# Side-chain changes in a minibinder against ribosomal protein uS10

The target is uS10, a protein of the small ribosomal subunit, from Mycoplasmatota. The site lies mainly on its β-strands, where hydrophobic and aromatic side chains sit among basic ones. The binder, a 93-residue miniprotein, meets this surface chiefly through a strand and its first helix. All structures and effects described here are computed predictions, evaluated at the interface rather than measured.

Target sequence: MSKINIKLKAFEHEQLDFAAKKIVEIAQKNNVKFSGPVAVPTRRHVVTILRSVHINKTSREQFEARVHQRIVTLINADAKTLDQIRRFEFPAGVQISEIKQSK

Starting binder sequence: SPDENVPVEFIIKEDDVDDLIMLLRFVLKRFVEKGEPLGIFRGFKRAVEQEREKFRKSKKLSKEKREETVRDFLEIEFRTQKVVERKERELNQ

Each candidate is made from, and compared with, the baseline, meaning the best design so far.

## Candidate 1: p.Asp19Asn and p.Glu36Asp

This pair ranks worse than the starting design, which remains the baseline. Binder Asp19, in the first helix, forms salt bridges with target Lys9 and Arg43, while binder Glu36, in a loop, pairs with target Arg51. Asparagine removes a charge, and aspartate shortens the reach of another. Poorer charge pairing is plausible, but the candidate cannot be placed reliably on the target, so its contacts are unknown.

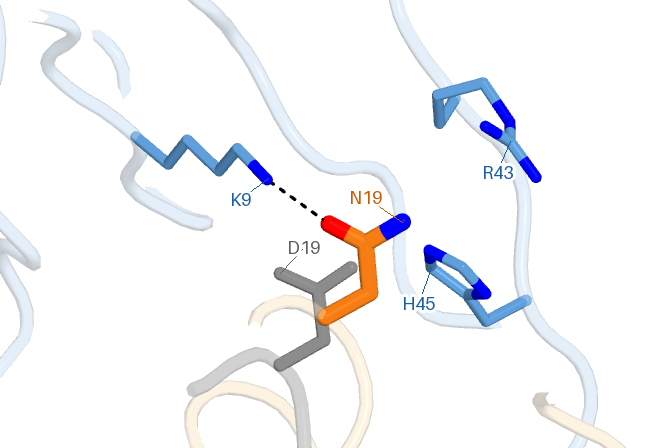
The p.Asp19Asn change, with the old side chain in gray, the new one in orange, and target Lys9, Arg43 and His45 in blue. Dashes in these pictures mark polar contacts in a single prediction; some don't hold up in repeat predictions, and the text doesn't count them.

## Candidate 2: p.Phe26Leu

Predicted binding is far stronger with p.Phe26Leu, which enters the baseline. In the first helix, phenylalanine rests against target Phe11 and Ala65, whereas leucine lies against target Phe11 and Phe63. Binder Val27 now reaches target Ile49 and Phe63, and binder Arg30 pairs with target Glu61. Although binder Phe10 and Phe31 lose some packing, the smaller side chain probably lets the helix settle better against the target's rings.

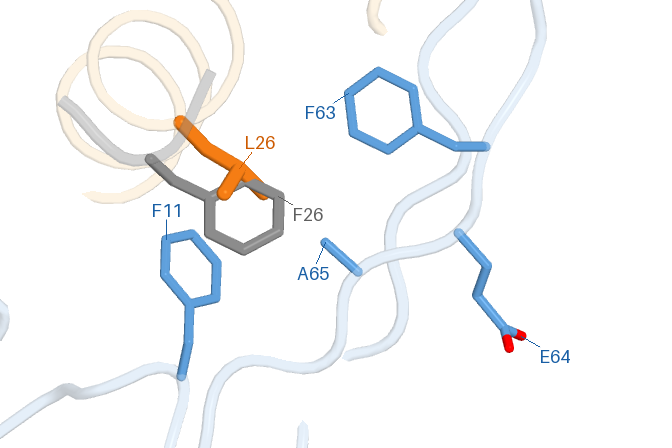
The p.Phe26Leu change beside target Phe11, Phe63 and Ala65.

## Candidate 3: p.Leu23Val and p.Val27Met

Computed binding goes up, and both changes are carried forward. Binder residue 23 keeps target Phe11 and His45 but trades Val47 for Phe63. One helical turn along, binder residue 27 keeps target Phe63 and trades Ile49 for Val47. Shrinking one side chain while lengthening its neighbour may fill this patch better, despite the loss of salt bridges to target Glu61. Neither change can be credited alone.

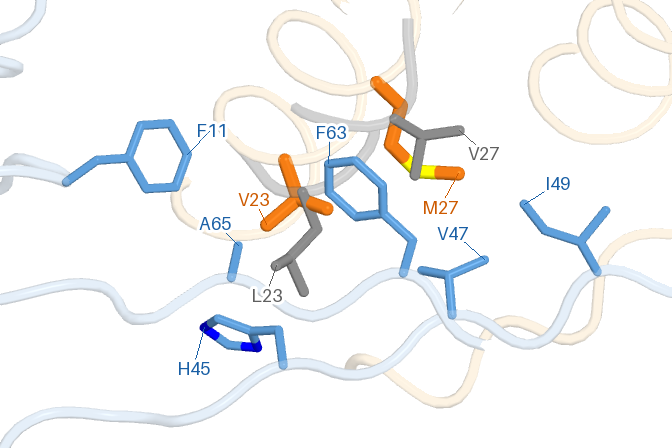
The p.Leu23Val and p.Val27Met changes among target Phe11, His45, Val47, Ile49 and Phe63.

## Candidate 4: p.Glu9Lys and p.Met22Phe

By the model, this candidate is less likely to bind, and it is set aside. Binder strand residue 9 keeps its backbone hydrogen bond to target Leu50 but loses the accompanying packing. In the first helix, phenylalanine retains methionine's contacts with target Lys9, Ala10, Phe11, Val67 and Gln95, and adds Gly93. However, binder Asp16 and Asp18 lose their polar links to target Lys9 and Gln95, respectively, so the rigid ring may disturb its neighbours.

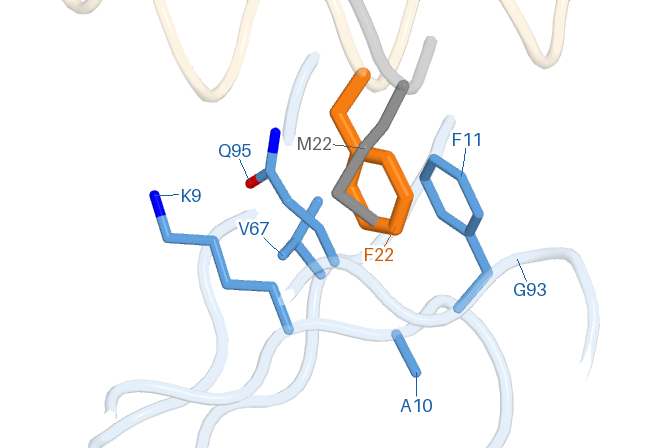
The p.Met22Phe change with target Lys9, Phe11, Val67, Gly93 and Gln95.

## Candidate 5: p.Ile40Glu

The predicted effect of p.Ile40Glu is neutral, so the baseline stands. Isoleucine in the binder's second helix leans against target Arg51, and glutamate replaces that contact with a salt bridge. The new ion pair may only repay the lost packing and the cost of drawing charges away from water.

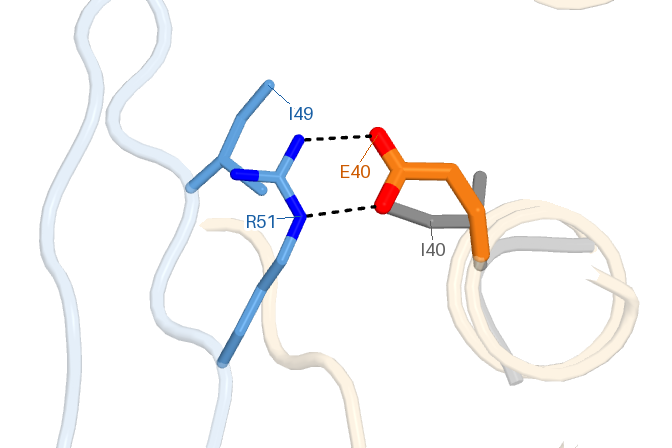
The p.Ile40Glu change near target Ile49 and Arg51.

## Candidate 6: p.Glu9Thr and p.Val23Leu

Predicted binding is weaker, and neither change is kept. Binder Thr9 preserves the backbone bond to target Leu50 without the packing. Restoring binder Leu23 exchanges target Phe11 for Val47, while binder Asp19 and Met22 lose touch with target Val67. Leucine may crowd the helix face now that binder Met27 is present, although the strand change could also contribute.

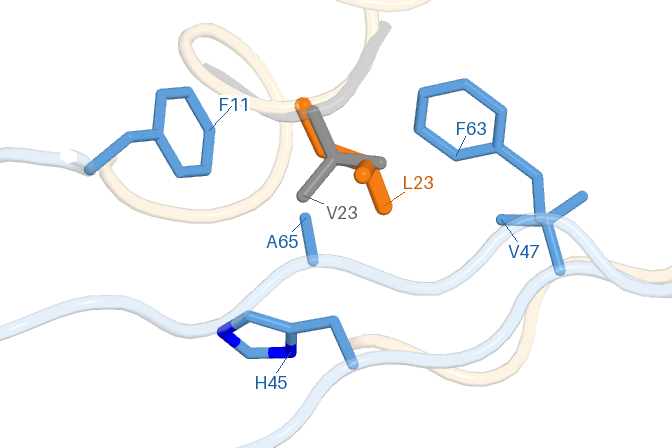
The p.Val23Leu change among target Phe11, His45, Val47 and Phe63.

## Candidate 7: p.Met22Ile and p.Glu36Ile

Computed binding goes down sharply, leaving the baseline in place. Binder Ile22 misses target Ala10, which methionine reaches. Binder Ile36 gives up the salt bridge to target Arg51 and finds no lasting partner. A shorter, β-branched side chain may fit poorly at binder position 22, but this pair alone cannot show which loss matters more.

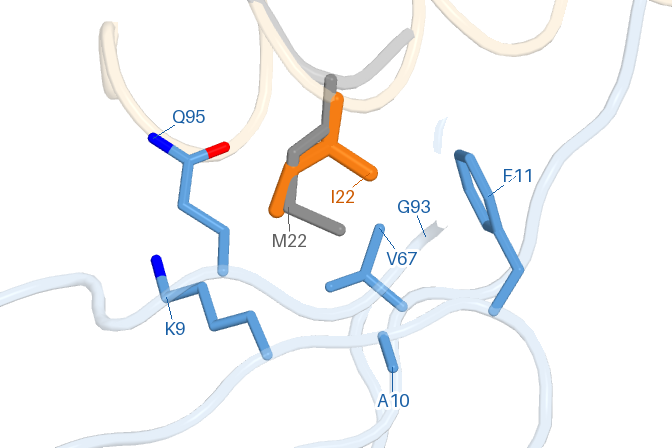
The p.Met22Ile change with target Lys9, Ala10, Phe11, Val67 and Gln95.

## Candidate 8: p.Glu36Lys

This charge reversal ranks about the same and is not retained. The binder's loop residue switches its salt bridge from target Arg51 to target Glu61, and binder Ile40 also leaves that arginine. With partners of either sign nearby, the loop seems to tolerate either charge. The bridge to target Arg51 thus appears replaceable.

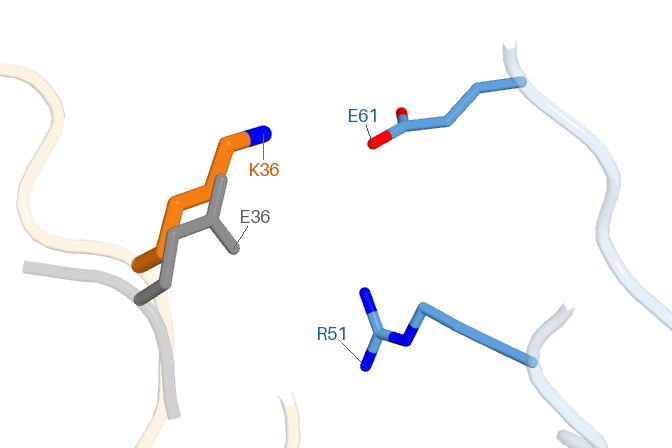
The p.Glu36Lys change with target Arg51 and Glu61.

## Candidate 9: p.Ile11Thr and p.Met22Val

The predicted effect is negative, and the pair is dropped. Binder Ile11 makes a backbone hydrogen bond with target Thr48 and lies against Thr48 and Leu50; threonine instead bonds to the backbone of target Val46. Binder Val22 falls short of target Gln95. The whole binder shifts, and its Glu9 loses the backbone bond to target Leu50, suggesting that disrupted strand pairing is part of the cost.

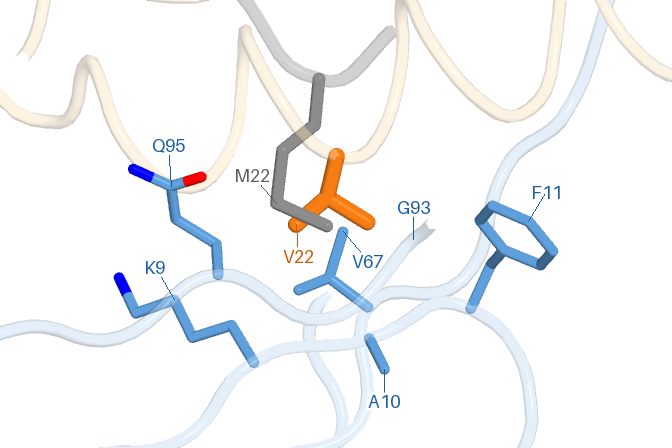
The p.Met22Val change beside target Lys9, Ala10, Phe11, Val67 and Gln95.

## Candidate 10: p.Leu26Met and p.Phe31Ile

This candidate is much less likely to bind, by the model, and the baseline holds. Binder Met26 touches target Ala65 instead of Phe63, as the original phenylalanine does. Farther along the helix, binder Ile31 loses the aromatic ring's contact with target Ile49. Binder Glu36 also comes close to the like-charged target Glu61. Poorer packing and repulsion may both contribute, and the two changes cannot be separated.

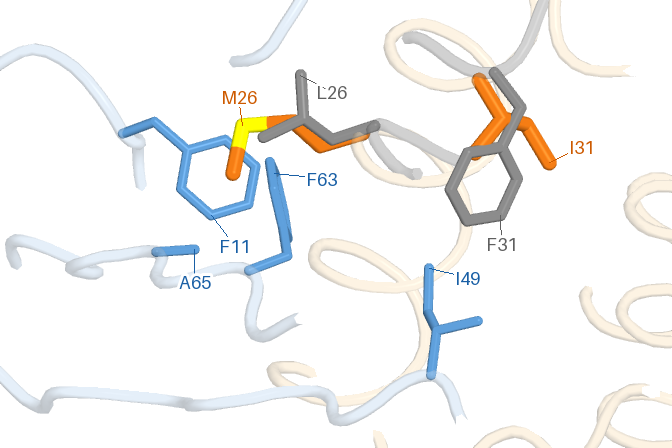
The p.Leu26Met and p.Phe31Ile changes with target Phe11, Ile49, Phe63 and Ala65.

## Candidate 11: p.Glu14Lys and p.Arg30Glu

Predicted binding is essentially unchanged, and neither change is adopted. Lysine at binder loop position 14 abandons glutamate's salt bridge to target Arg43 and its hydrogen bond to target His45. Binder Asp15 takes over the histidine contact, which may compensate. Binder residue 30 rests against target Phe63 with either charge.

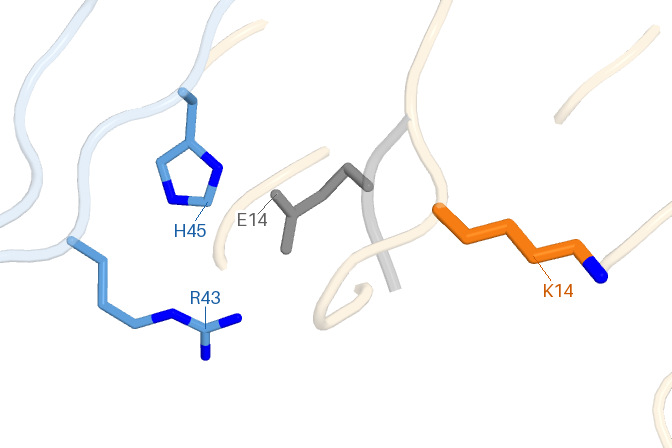
The p.Glu14Lys change near target Arg43 and His45.

## Candidate 12: p.Glu14Ile and p.Ile40Met

Together these changes rank better and become part of the baseline. Binder Ile14 stays against target His45 but gives up the polar bonds to that residue and to target Arg43. Binder Met40 contacts target Ile49, whereas isoleucine touches target Arg51. Nonpolar packing at either position may outweigh the lost polar bonds, though the share of each is unknown.

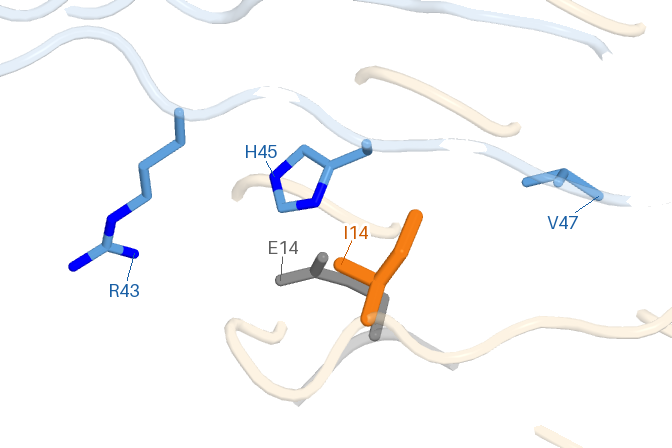
The p.Glu14Ile change with target Arg43, His45 and Val47.

## Candidate 13: p.Leu20Ala and p.Met27Ala

Computed binding stays about level, and the baseline is retained. Binder residue 20 has no persistent target contact in either form. Binder Ala27 loses target Val47 but still touches Phe63. Meanwhile, binder Val23 regains target Phe63 and binder Asp15 pairs with target Arg43. These gains may offset the loss, and a long side chain at binder position 27 appears dispensable here.

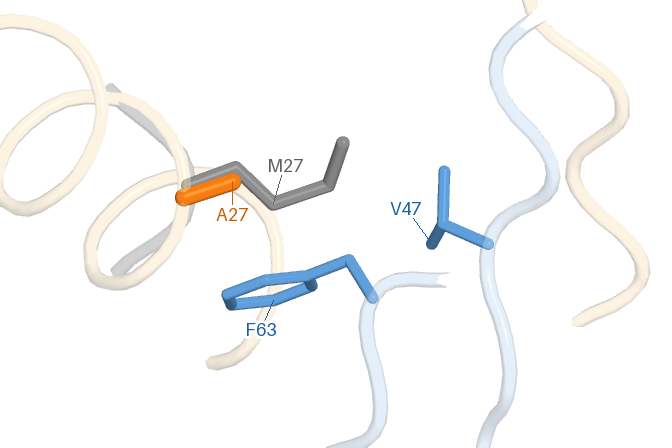
The p.Met27Ala change beside target Val47 and Phe63.

## Candidate 14: p.Asp19Leu

Predicted binding is far weaker with p.Asp19Leu, so aspartate stays. Leucine preserves the packing against target His45 and Val67 but cannot form the salt bridges to target Lys9 and Arg43 or the hydrogen bond to the histidine. Binder Pro7 also detaches from target Ser52. Because this change is made alone, it strongly suggests that the basic patch favors a carboxylate here.

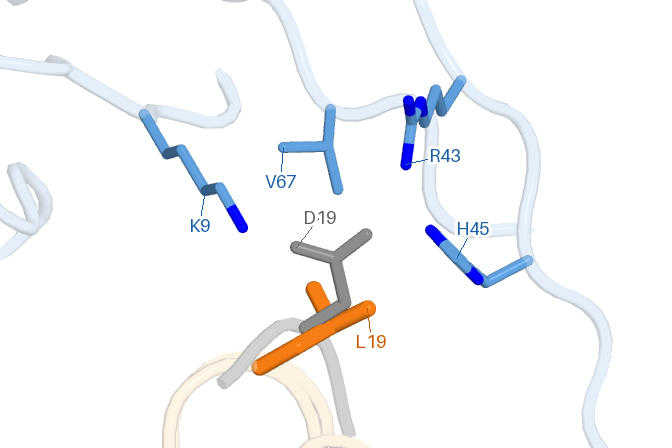
The p.Asp19Leu change among target Lys9, Arg43, His45 and Val67.

## Candidate 15: p.Pro7Glu and p.Thr80Ile

The model finds this candidate about as likely to bind as the baseline, which is kept. Binder loop residue 7 loses proline's packing against target Ser52 but retains the backbone hydrogen bond, which may be the more useful contact. Binder residue 80, in the third helix, does not steadily engage the target before or after.

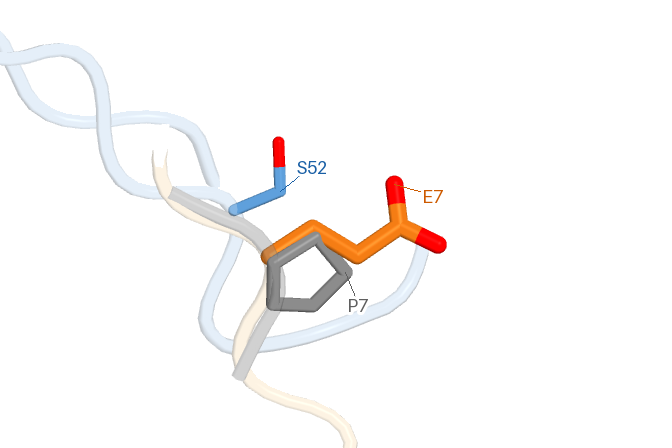
The p.Pro7Glu change next to target Ser52.

## Candidate 16: p.Val8Ile and p.Met22Tyr

The predicted effect is strongly negative, and both changes are discarded. In the binder's strand, Ile8 settles against target Arg51, which valine only grazes. Binder Tyr22 keeps methionine's partners and adds hydrogen bonds to the backbone of target Phe11 and Gly93. Yet binder Pro7 loses target Ser52, and binder Asp16 loses its salt bridge to target Lys9. The added bulk may gain local contacts at the expense of the overall fit.

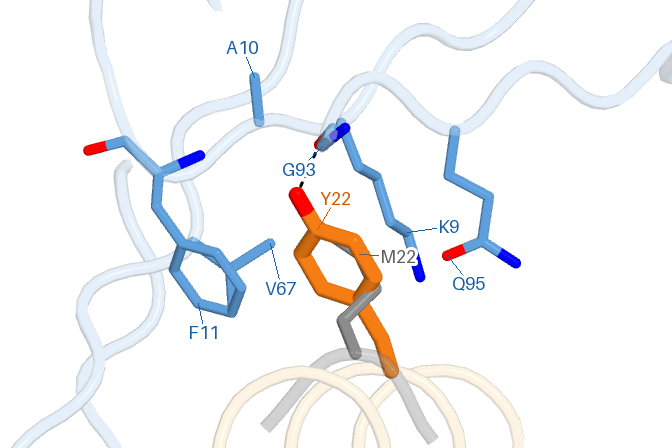
The p.Met22Tyr change with target Lys9, Phe11, Val67, Gly93 and Gln95.

## The resulting design and what the predictions favor

The best design is candidate 12, which ranks far better than the start and has a confidently predicted interface. It carries p.Glu14Ile, p.Leu23Val, p.Phe26Leu, p.Val27Met and p.Ile40Met.

Final binder sequence: SPDENVPVEFIIKIDDVDDLIMVLRLMLKRFVEKGEPLGMFRGFKRAVEQEREKFRKSKKLSKEKREETVRDFLEIEFRTQKVVERKERELNQ

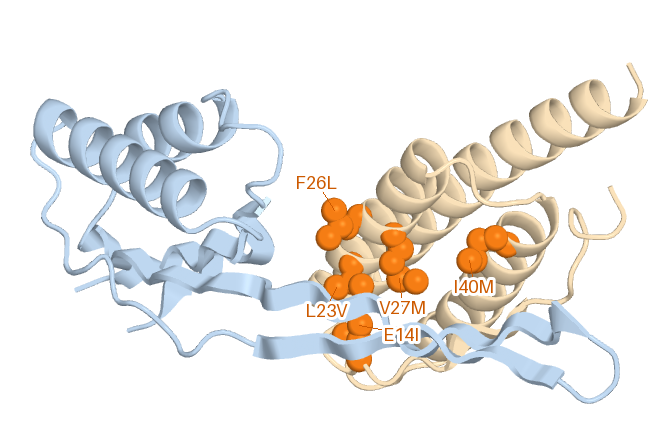
The whole final complex, with the target in pale blue, the binder in pale orange, and side chains that differ from the start as orange spheres.

The predictions favor a binder whose residues 7, 9 and 11 pair through the backbone with target Ser52, Leu50 and Thr48, while its first helix covers the neighbouring sheet. The clearest side-chain preferences, each supported by a single change, are binder Asp19 facing target Lys9, Arg43 and His45, and binder Leu26 against target Phe11 and Phe63. Flexible, unbranched methionine appears best at binder position 22: every aromatic or β-branched replacement tried ranks worse, though always alongside another change.

Paired changes also support nonpolar side chains at binder Ile11, Ile14, Val23, Phe31 and Met40, with less certainty about each. Binder position 27 tolerates alanine, and positions 30 and 36 accept either charge in the settings tried. The predictions argue against removing the carboxylate at binder position 19, placing aromatic bulk at 22 or 26, or disturbing the strand pairing, and they do not reliably reward an added salt bridge or hydrogen bond.